# Fitting a nanobody to a Streptomyces DUF3223 domain

How can a binder cover a surface where charged and greasy side chains sit side by side? At this site, helices and loops present aspartates, a glutamate and an arginine among small nonpolar residues and prolines. Covering the nonpolar groups is generally favorable, but taking water away from a charge is costly unless a suitable partner replaces it.

The target is a DUF3223 domain-containing protein from Streptomyces phaeochromogenes: MAKVWVGTREFPSKASVTAEYQRILAKYPGDAAAVPAGSQRVTGSDDEAFIRDLIASHPDIVEKTGSGIDHFEVRHYDFGTRGVCLVRTDGTDIDVSLPWSVKHLPTTPPQ

The binder is a nanobody (VHH), which starts as: QVQLVESGGGLVQPGRSLRLSCAASGYLFSVYPSAWYRQAPGKQRELVASITIIGKTEYADSVKGRFTISRDNGKNTVYLQMNSLKPEDTAVYYCNVYLLLYWGQGTQVTVSS

All structures and binding effects described here are computed predictions, and none has been measured. Residues are numbered sequentially along each chain, not by an antibody scheme. Each round alters the parent, meaning the best design so far, in its binding loops CDR1, CDR2 or CDR3.

## The edges of CDR2 and CDR1

Round 1. What happens when the binder's CDR2 changes from glutamate 58 to asparagine?

Result: The variant is a better predicted binder and becomes the parent. Glu58 has no steady target contact, whereas Asn58 hydrogen-bonds to target Glu63. A neutral amide can donate a hydrogen bond where a second carboxylate would probably be repelled. Elsewhere, binder Leu100 gains contact with target Ser67, and binder Tyr32 stops packing against target Asp53.

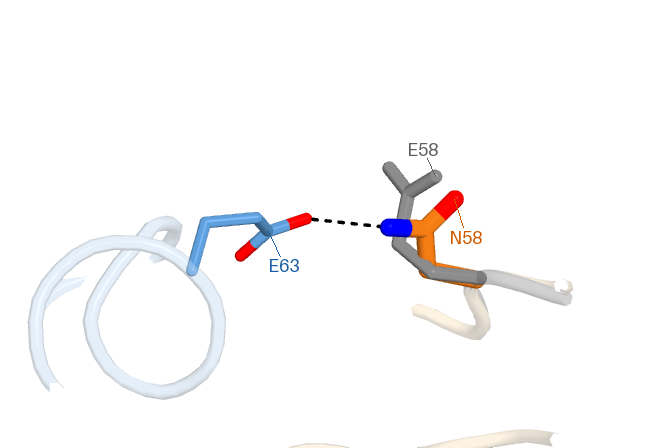
Glutamate 58 to asparagine is shown near Glu63, with the old side chain gray, the new one orange and target residues blue. Throughout, dashed lines are the polar contacts of just the one model drawn; the description keeps to bonds found in a majority of the models.

Round 2. How does the binder fare with serine 30 to aspartate, in CDR1?

Result: The modelled interaction gets much weaker. Ser30 only grazes target Pro110 and Gln111, and Asp30 grazes these plus Pro109, while binder Pro33 gains contact with target Val62. An unpartnered charge may be costly here, but the contacts do not explain so large a loss.

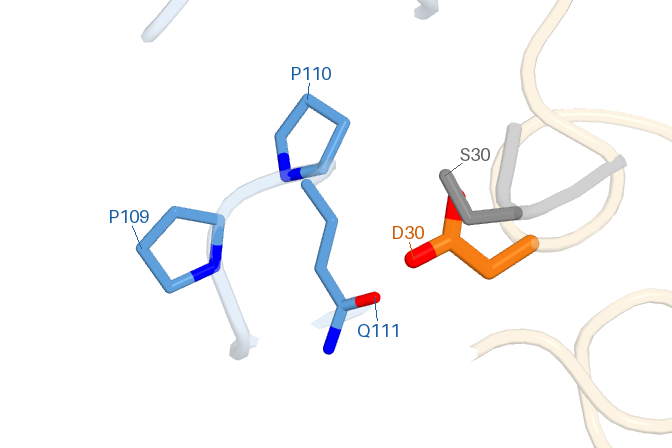
Serine 30 to aspartate is shown beside target Pro109, Pro110 and Gln111.

Round 3. What is the effect of tyrosine 32 to phenylalanine, also in CDR1?

Result: The change is predicted to be very harmful. In this parent, Tyr32 lightly touches target Gly7 and Asp53. Phe32 settles against Gly7, and binder Tyr98 loses its backbone hydrogen bond to target Arg52. The two side chains differ only by a hydroxyl, which may help position the loop near Asp53.

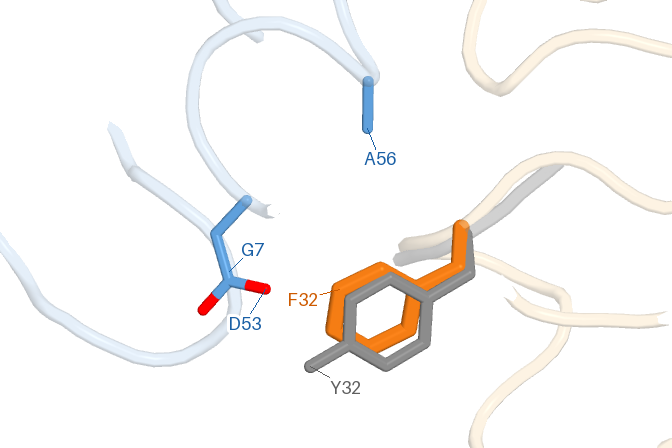
Tyrosine 32 to phenylalanine is shown with target Gly7, Asp53 and Ala56.

## The loops around target Ala56 and Val62

Round 4. What follows from combining isoleucine 54 to threonine and asparagine 58 to methionine in CDR2 with leucine 100 to glutamate in CDR3?

Result: This is a far poorer predicted binder, with no reliable bound arrangement. In the parent, Ile54 brushes target Pro59 and His104, Asn58 bonds to target Glu63, and Leu100 lies against target Thr65, Ser67 and Gly68. Methionine cannot supply the amide's hydrogen bond, and glutamate puts a charge in place of a nonpolar contact, but this round cannot apportion the blame.

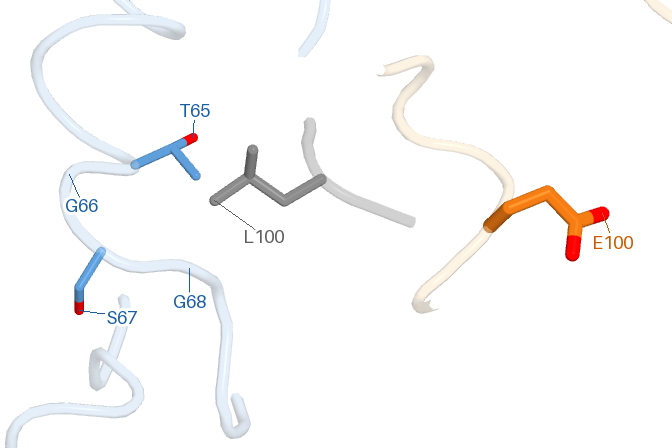
Leucine 100 to glutamate is shown near target Thr65, Gly66, Ser67 and Gly68, with the variant laid onto the parent's pose.

Round 5. How does tyrosine 32 to leucine affect the binder?

Result: The modelled interaction gets weaker. Tyrosine's light contacts with target Gly7 and Asp53 disappear, and Leu32 finds no lasting replacement. Leucine is shorter and has no polar tip, so it probably has little to offer the aspartate.

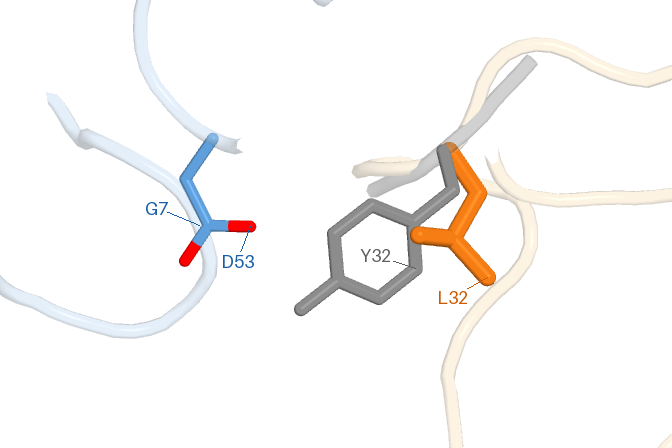
Tyrosine 32 to leucine is shown with target Gly7 and Asp53.

Round 6. What does proline 33 to methionine do in CDR1?

Result: It is predicted to be very harmful. Pro33 rests on target Ala56, whereas the methionine variant cannot be placed on the target with confidence. Proline is compact and restrains the backbone, so a long, flexible replacement may crowd the interface or loosen the loop.

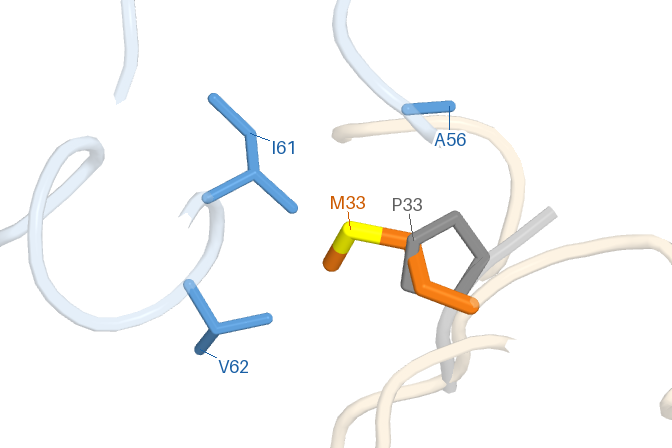
Proline 33 to methionine is shown with target Ala56, Ile61 and Val62.

Round 7. How does the binder respond to tyrosine 98 to glutamate, in CDR3?

Result: The change is predicted to be harmless but no real gain, so the parent stays. Tyr98 packs against target Arg52 and Asp53, hydrogen-bonding to Asp53 and, through a backbone bond, to Arg52. Glu98 lies against target Val62 instead. Binder Pro33 also gains Val62, and binder Leu99 gains Arg52 and Ala56, while Leu100 leaves target Thr65, Ser67 and Gly68. CDR3 seems to trade one set of contacts for a comparable one.

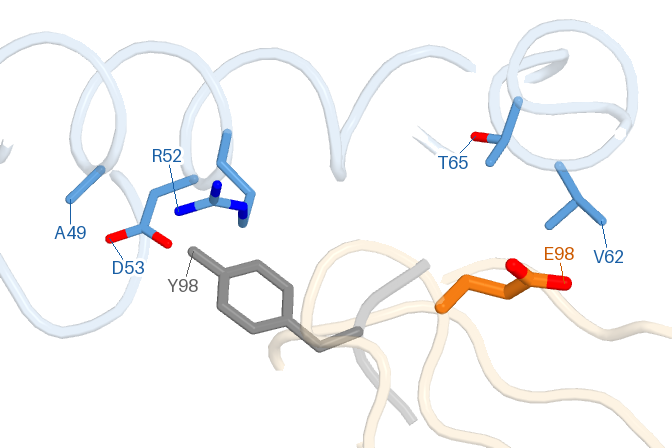
Tyrosine 98 to glutamate is shown with target Arg52, Asp53, Val62 and Thr65.

Round 8. What happens when valine 31 to isoleucine in CDR1 joins tyrosine 98 to glutamine and leucine 101 to glycine in CDR3?

Result: The modelled interaction gets stronger, and all three changes pass into the new parent. Ile31 keeps valine's contacts with target Gly7 and Pro110. Gln98 exchanges tyrosine's contacts with target Arg52 and Asp53 for packing on Val62, and Gly101 gives up only a glancing touch on Arg52. Binder Tyr32 and Leu99 now pack against Arg52 and binder Pro33 against Val62, while Leu100 leaves target Thr65, Ser67 and Gly68. The shift resembles round 7, but no single change can be given the credit.

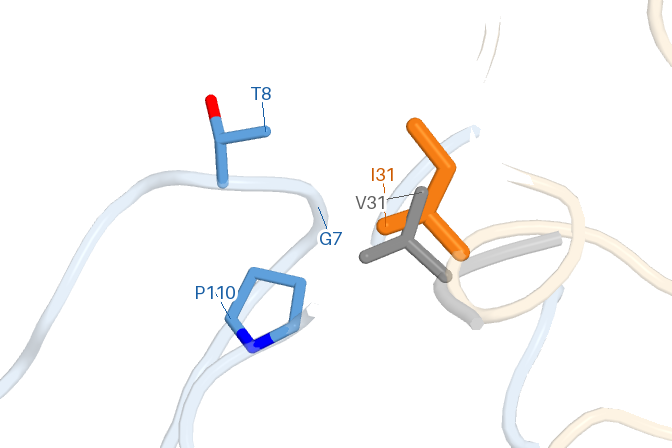
Valine 31 to isoleucine is shown with target Gly7, Thr8 and Pro110.

Round 9. At the same binder positions, what comes of isoleucine 31 to threonine, glutamine 98 to alanine and glycine 101 to glutamate?

Result: The variant is a much poorer predicted binder. Thr31 merely skims target Gly7, Thr8 and Pro110. Ala98 exchanges packing on target Val62 for a backbone hydrogen bond to Arg52, and Glu101 forms a salt bridge with that arginine. Binder Leu47, Thr52 and Leu100 find new contacts, but Leu99 loses target Arg52 and Ala56, and Leu100 loses Arg52. The new polar bonds apparently fail to repay the lost packing, though the three effects cannot be separated.

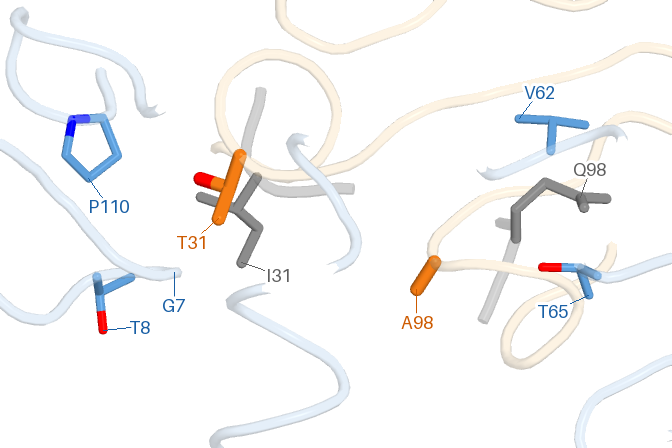
Isoleucine 31 to threonine and glutamine 98 to alanine are shown with target Gly7, Thr8, Val62, Thr65 and Pro110.

## The CDR2 face

Round 10. What is the effect of lysine 56 to glutamate in the binder?

Result: The modelled interaction becomes far weaker. Lys56 lies along target Pro59 and forms a salt bridge with Asp60, while Glu56 only brushes Pro59. Binder Ile54 also loses Pro59, and binder Asn58 loses its bond to target Glu63. Reversing the charge probably pushes CDR2 away from this acidic patch, and new contacts at binder Pro33 and Gln98 do not compensate.

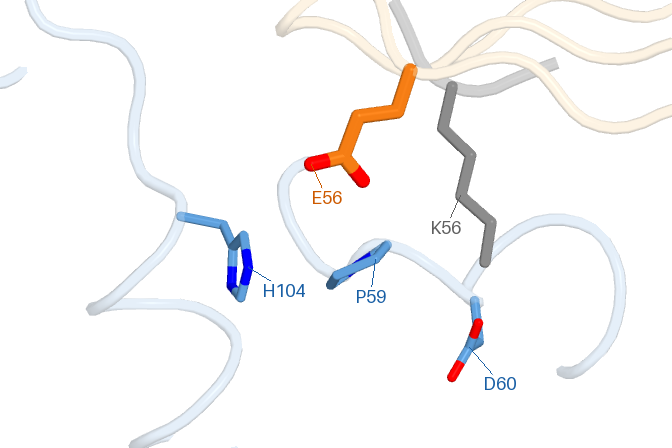
Lysine 56 to glutamate is shown with target Pro59, Asp60 and His104.

Round 11. How does the binder fare with isoleucine 53 to threonine?

Result: This is a far poorer predicted binder. Ile53 fits against target Ala56, Ser57 and Pro106, whereas Thr53 scarcely reaches the first two and misses the proline. Both side chains are branched, so the loss probably reflects threonine's smaller size and greater polarity.

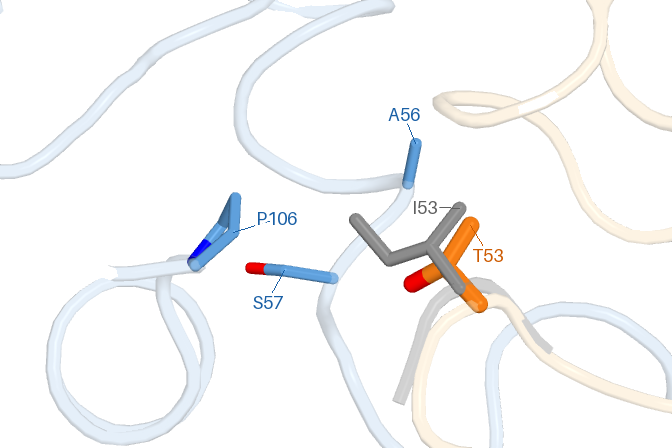
Isoleucine 53 to threonine is shown with target Ala56, Ser57 and Pro106.

Round 12. What does serine 50 to arginine do to the binder?

Result: The change is predicted to be very harmful. Arg50 keeps serine's contact with target Val62 and adds a salt bridge to Glu63 and a hydrogen bond to the Pro59 backbone. However, binder Ile54 loses Pro59 and Asn58 loses its bond to Glu63. The bulky arginine seems to win its contacts by displacing those of its neighbors.

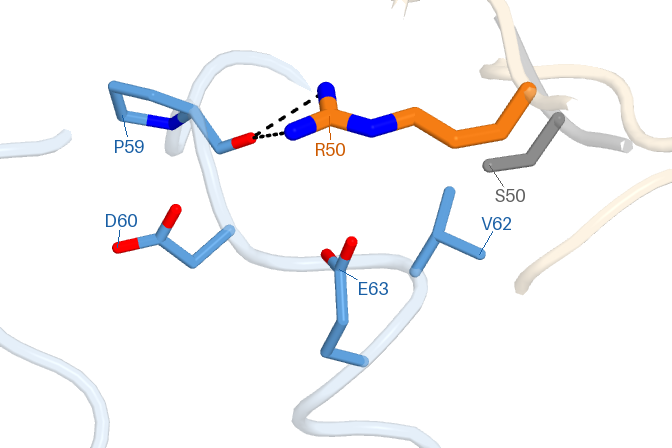
Serine 50 to arginine is shown with target Pro59, Asp60, Val62 and Glu63.

## CDR1 and CDR3 around target Arg52 and Asp53

Round 13. What happens with tyrosine 32 to histidine in the binder?

Result: The modelled interaction gets weaker. In the current parent, Tyr32 packs against target Arg52, Asp53 and Ala56 and hydrogen-bonds to Asp53. His32 retains that bond and the Ala56 contact, but its smaller ring loses the other packing. The hydrogen bond alone appears insufficient.

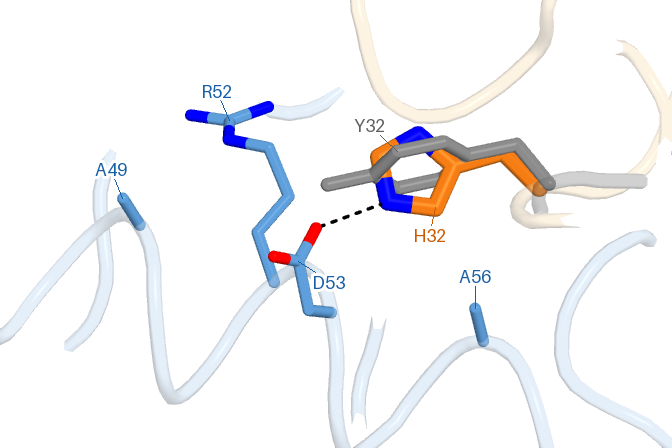
Tyrosine 32 to histidine is shown with target Ala49, Arg52, Asp53 and Ala56.

Round 14. How does tyrosine 32 to tryptophan compare with the parent?

Result: It gives a poorer predicted binder. Trp32 keeps contact with target Arg52 and Ala56 but loses Asp53, including the hydrogen bond. Binder Pro33 and Gln98 gain contacts, while Leu100 leaves Arg52. Taken with the other replacements, this suggests that tyrosine suits the position through both its ring size and its hydroxyl.

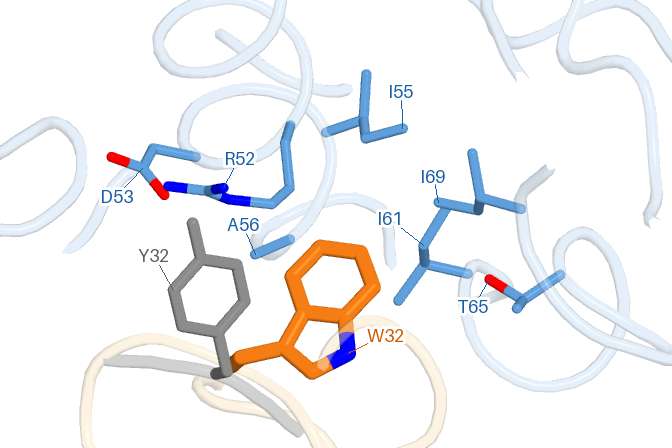
Tyrosine 32 to tryptophan is shown with target Arg52, Asp53, Ala56 and Ile61.

Round 15. What follows from tyrosine 32 to isoleucine, serine 50 to aspartate and glutamine 98 to asparagine, one in each binder loop?

Result: The combination is predicted to be very harmful and yields no dependable model of the complex. It removes the tyrosine that bonds to target Asp53 and alters both Ser50 and Gln98, which rest on target Val62. Asp50 would also bring negative charge near target Glu63. Any of these could contribute.

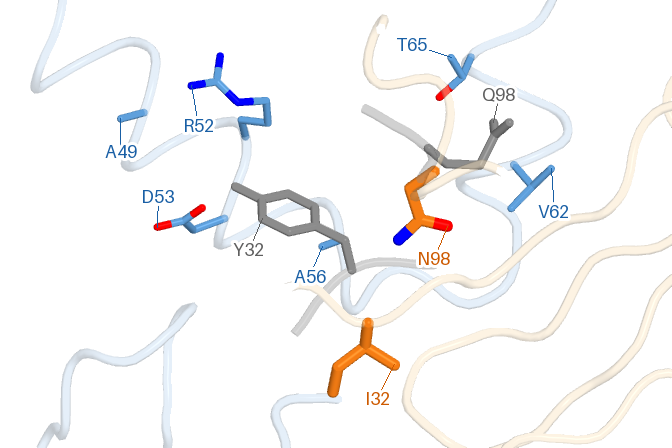
Tyrosine 32 to isoleucine and glutamine 98 to asparagine are shown near target Arg52, Asp53, Ala56 and Val62, with the variant laid onto the parent's pose.

Round 16. What is the effect of glutamine 98 to tyrosine, the binder's starting residue?

Result: The modelled interaction gets much weaker. Tyr98 loses glutamine's contact with target Val62 and only grazes Thr65, without recovering its earlier bonds to Arg52 and Asp53. Binder Leu100 loses Arg52, while Pro33 gains target Ile61. Tyrosine is accommodated in the earlier designs, so its fit probably depends on binder positions 31 and 101, which have since changed.

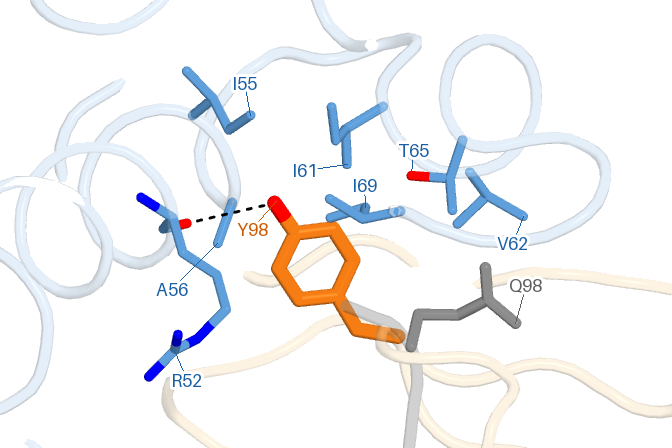
Glutamine 98 to tyrosine is shown with target Arg52, Ile61, Val62 and Thr65.

Round 17. How does the binder respond to phenylalanine 29 to valine, in CDR1?

Result: The change is predicted to be helpful, and the variant becomes the parent. Neither side chain has a steady target contact, but neighboring Leu28 now packs against target Pro110. The benefit is probably indirect, with the smaller residue letting CDR1 settle differently.

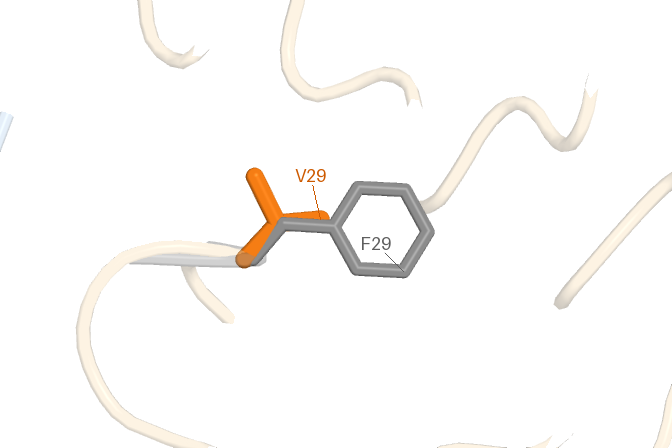
Phenylalanine 29 to valine is shown, with no target residue close enough to be drawn.

Round 18. What does leucine 100 to glutamate do on its own in CDR3?

Result: The variant is a far poorer predicted binder, with no trustworthy bound position. In the parent, Leu100 packs against target Arg52. Glutamate could in principle pair with that arginine, but the outcome suggests that nonpolar bulk matters more here than an opposite charge.

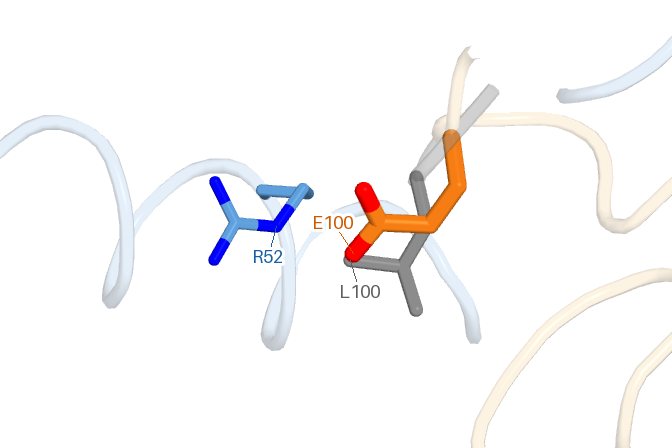
Leucine 100 to glutamate is shown near target Arg52, with the variant laid onto the parent's pose.

## The whole interface

The best design is the one from round 17: QVQLVESGGGLVQPGRSLRLSCAASGYLVSIYPSAWYRQAPGKQRELVASITIIGKTNYADSVKGRFTISRDNGKNTVYLQMNSLKPEDTAVYYCNVQLLGYWGQGTQVTVSS

It carries phenylalanine 29 to valine, valine 31 to isoleucine, glutamate 58 to asparagine, tyrosine 98 to glutamine and leucine 101 to glycine. It is a far better predicted binder than the starting nanobody, and its interface is modelled with confidence.

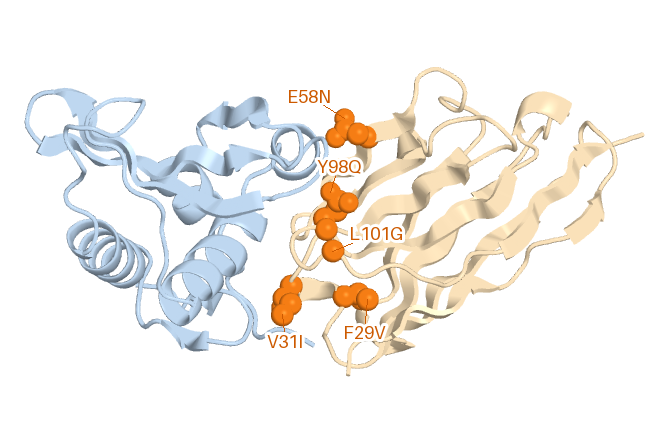
The final complex is shown with the target pale blue, the binder pale orange and the side chains that differ from the start as orange spheres.

The predictions favor a closely fitted, largely nonpolar center. Binder Pro33 covers target Ala56 and Val62, a small Ser50 and a flexible Gln98 also meet Val62, and Ile53 spans target Ala56, Ser57 and Pro106. Binder Leu99, never varied here, lies against target Arg52, Ile55, Ala56, Ile61 and Ile69, with Leu100 also on Arg52.

For the target's acidic residues, the predictions favor well-placed partners from the binder: the Tyr32 ring and hydroxyl for Asp53, positive Lys56 for Asp60, and neutral Asn58 for Glu63. At the rim, binder Leu28 and Ile31 cover target Pro110, apparently helped by the smaller Val29, and binder Ser30 hydrogen-bonds to the backbone of target Gln111.

The models argue against negative charge at binder positions 30, 56, 58 and 100, long side chains at 33 and 50, a smaller polar residue at 53, and replacing Tyr32 or restoring Tyr98 in this design. They favor keeping the fit among neighboring residues over adding a salt bridge that disturbs it.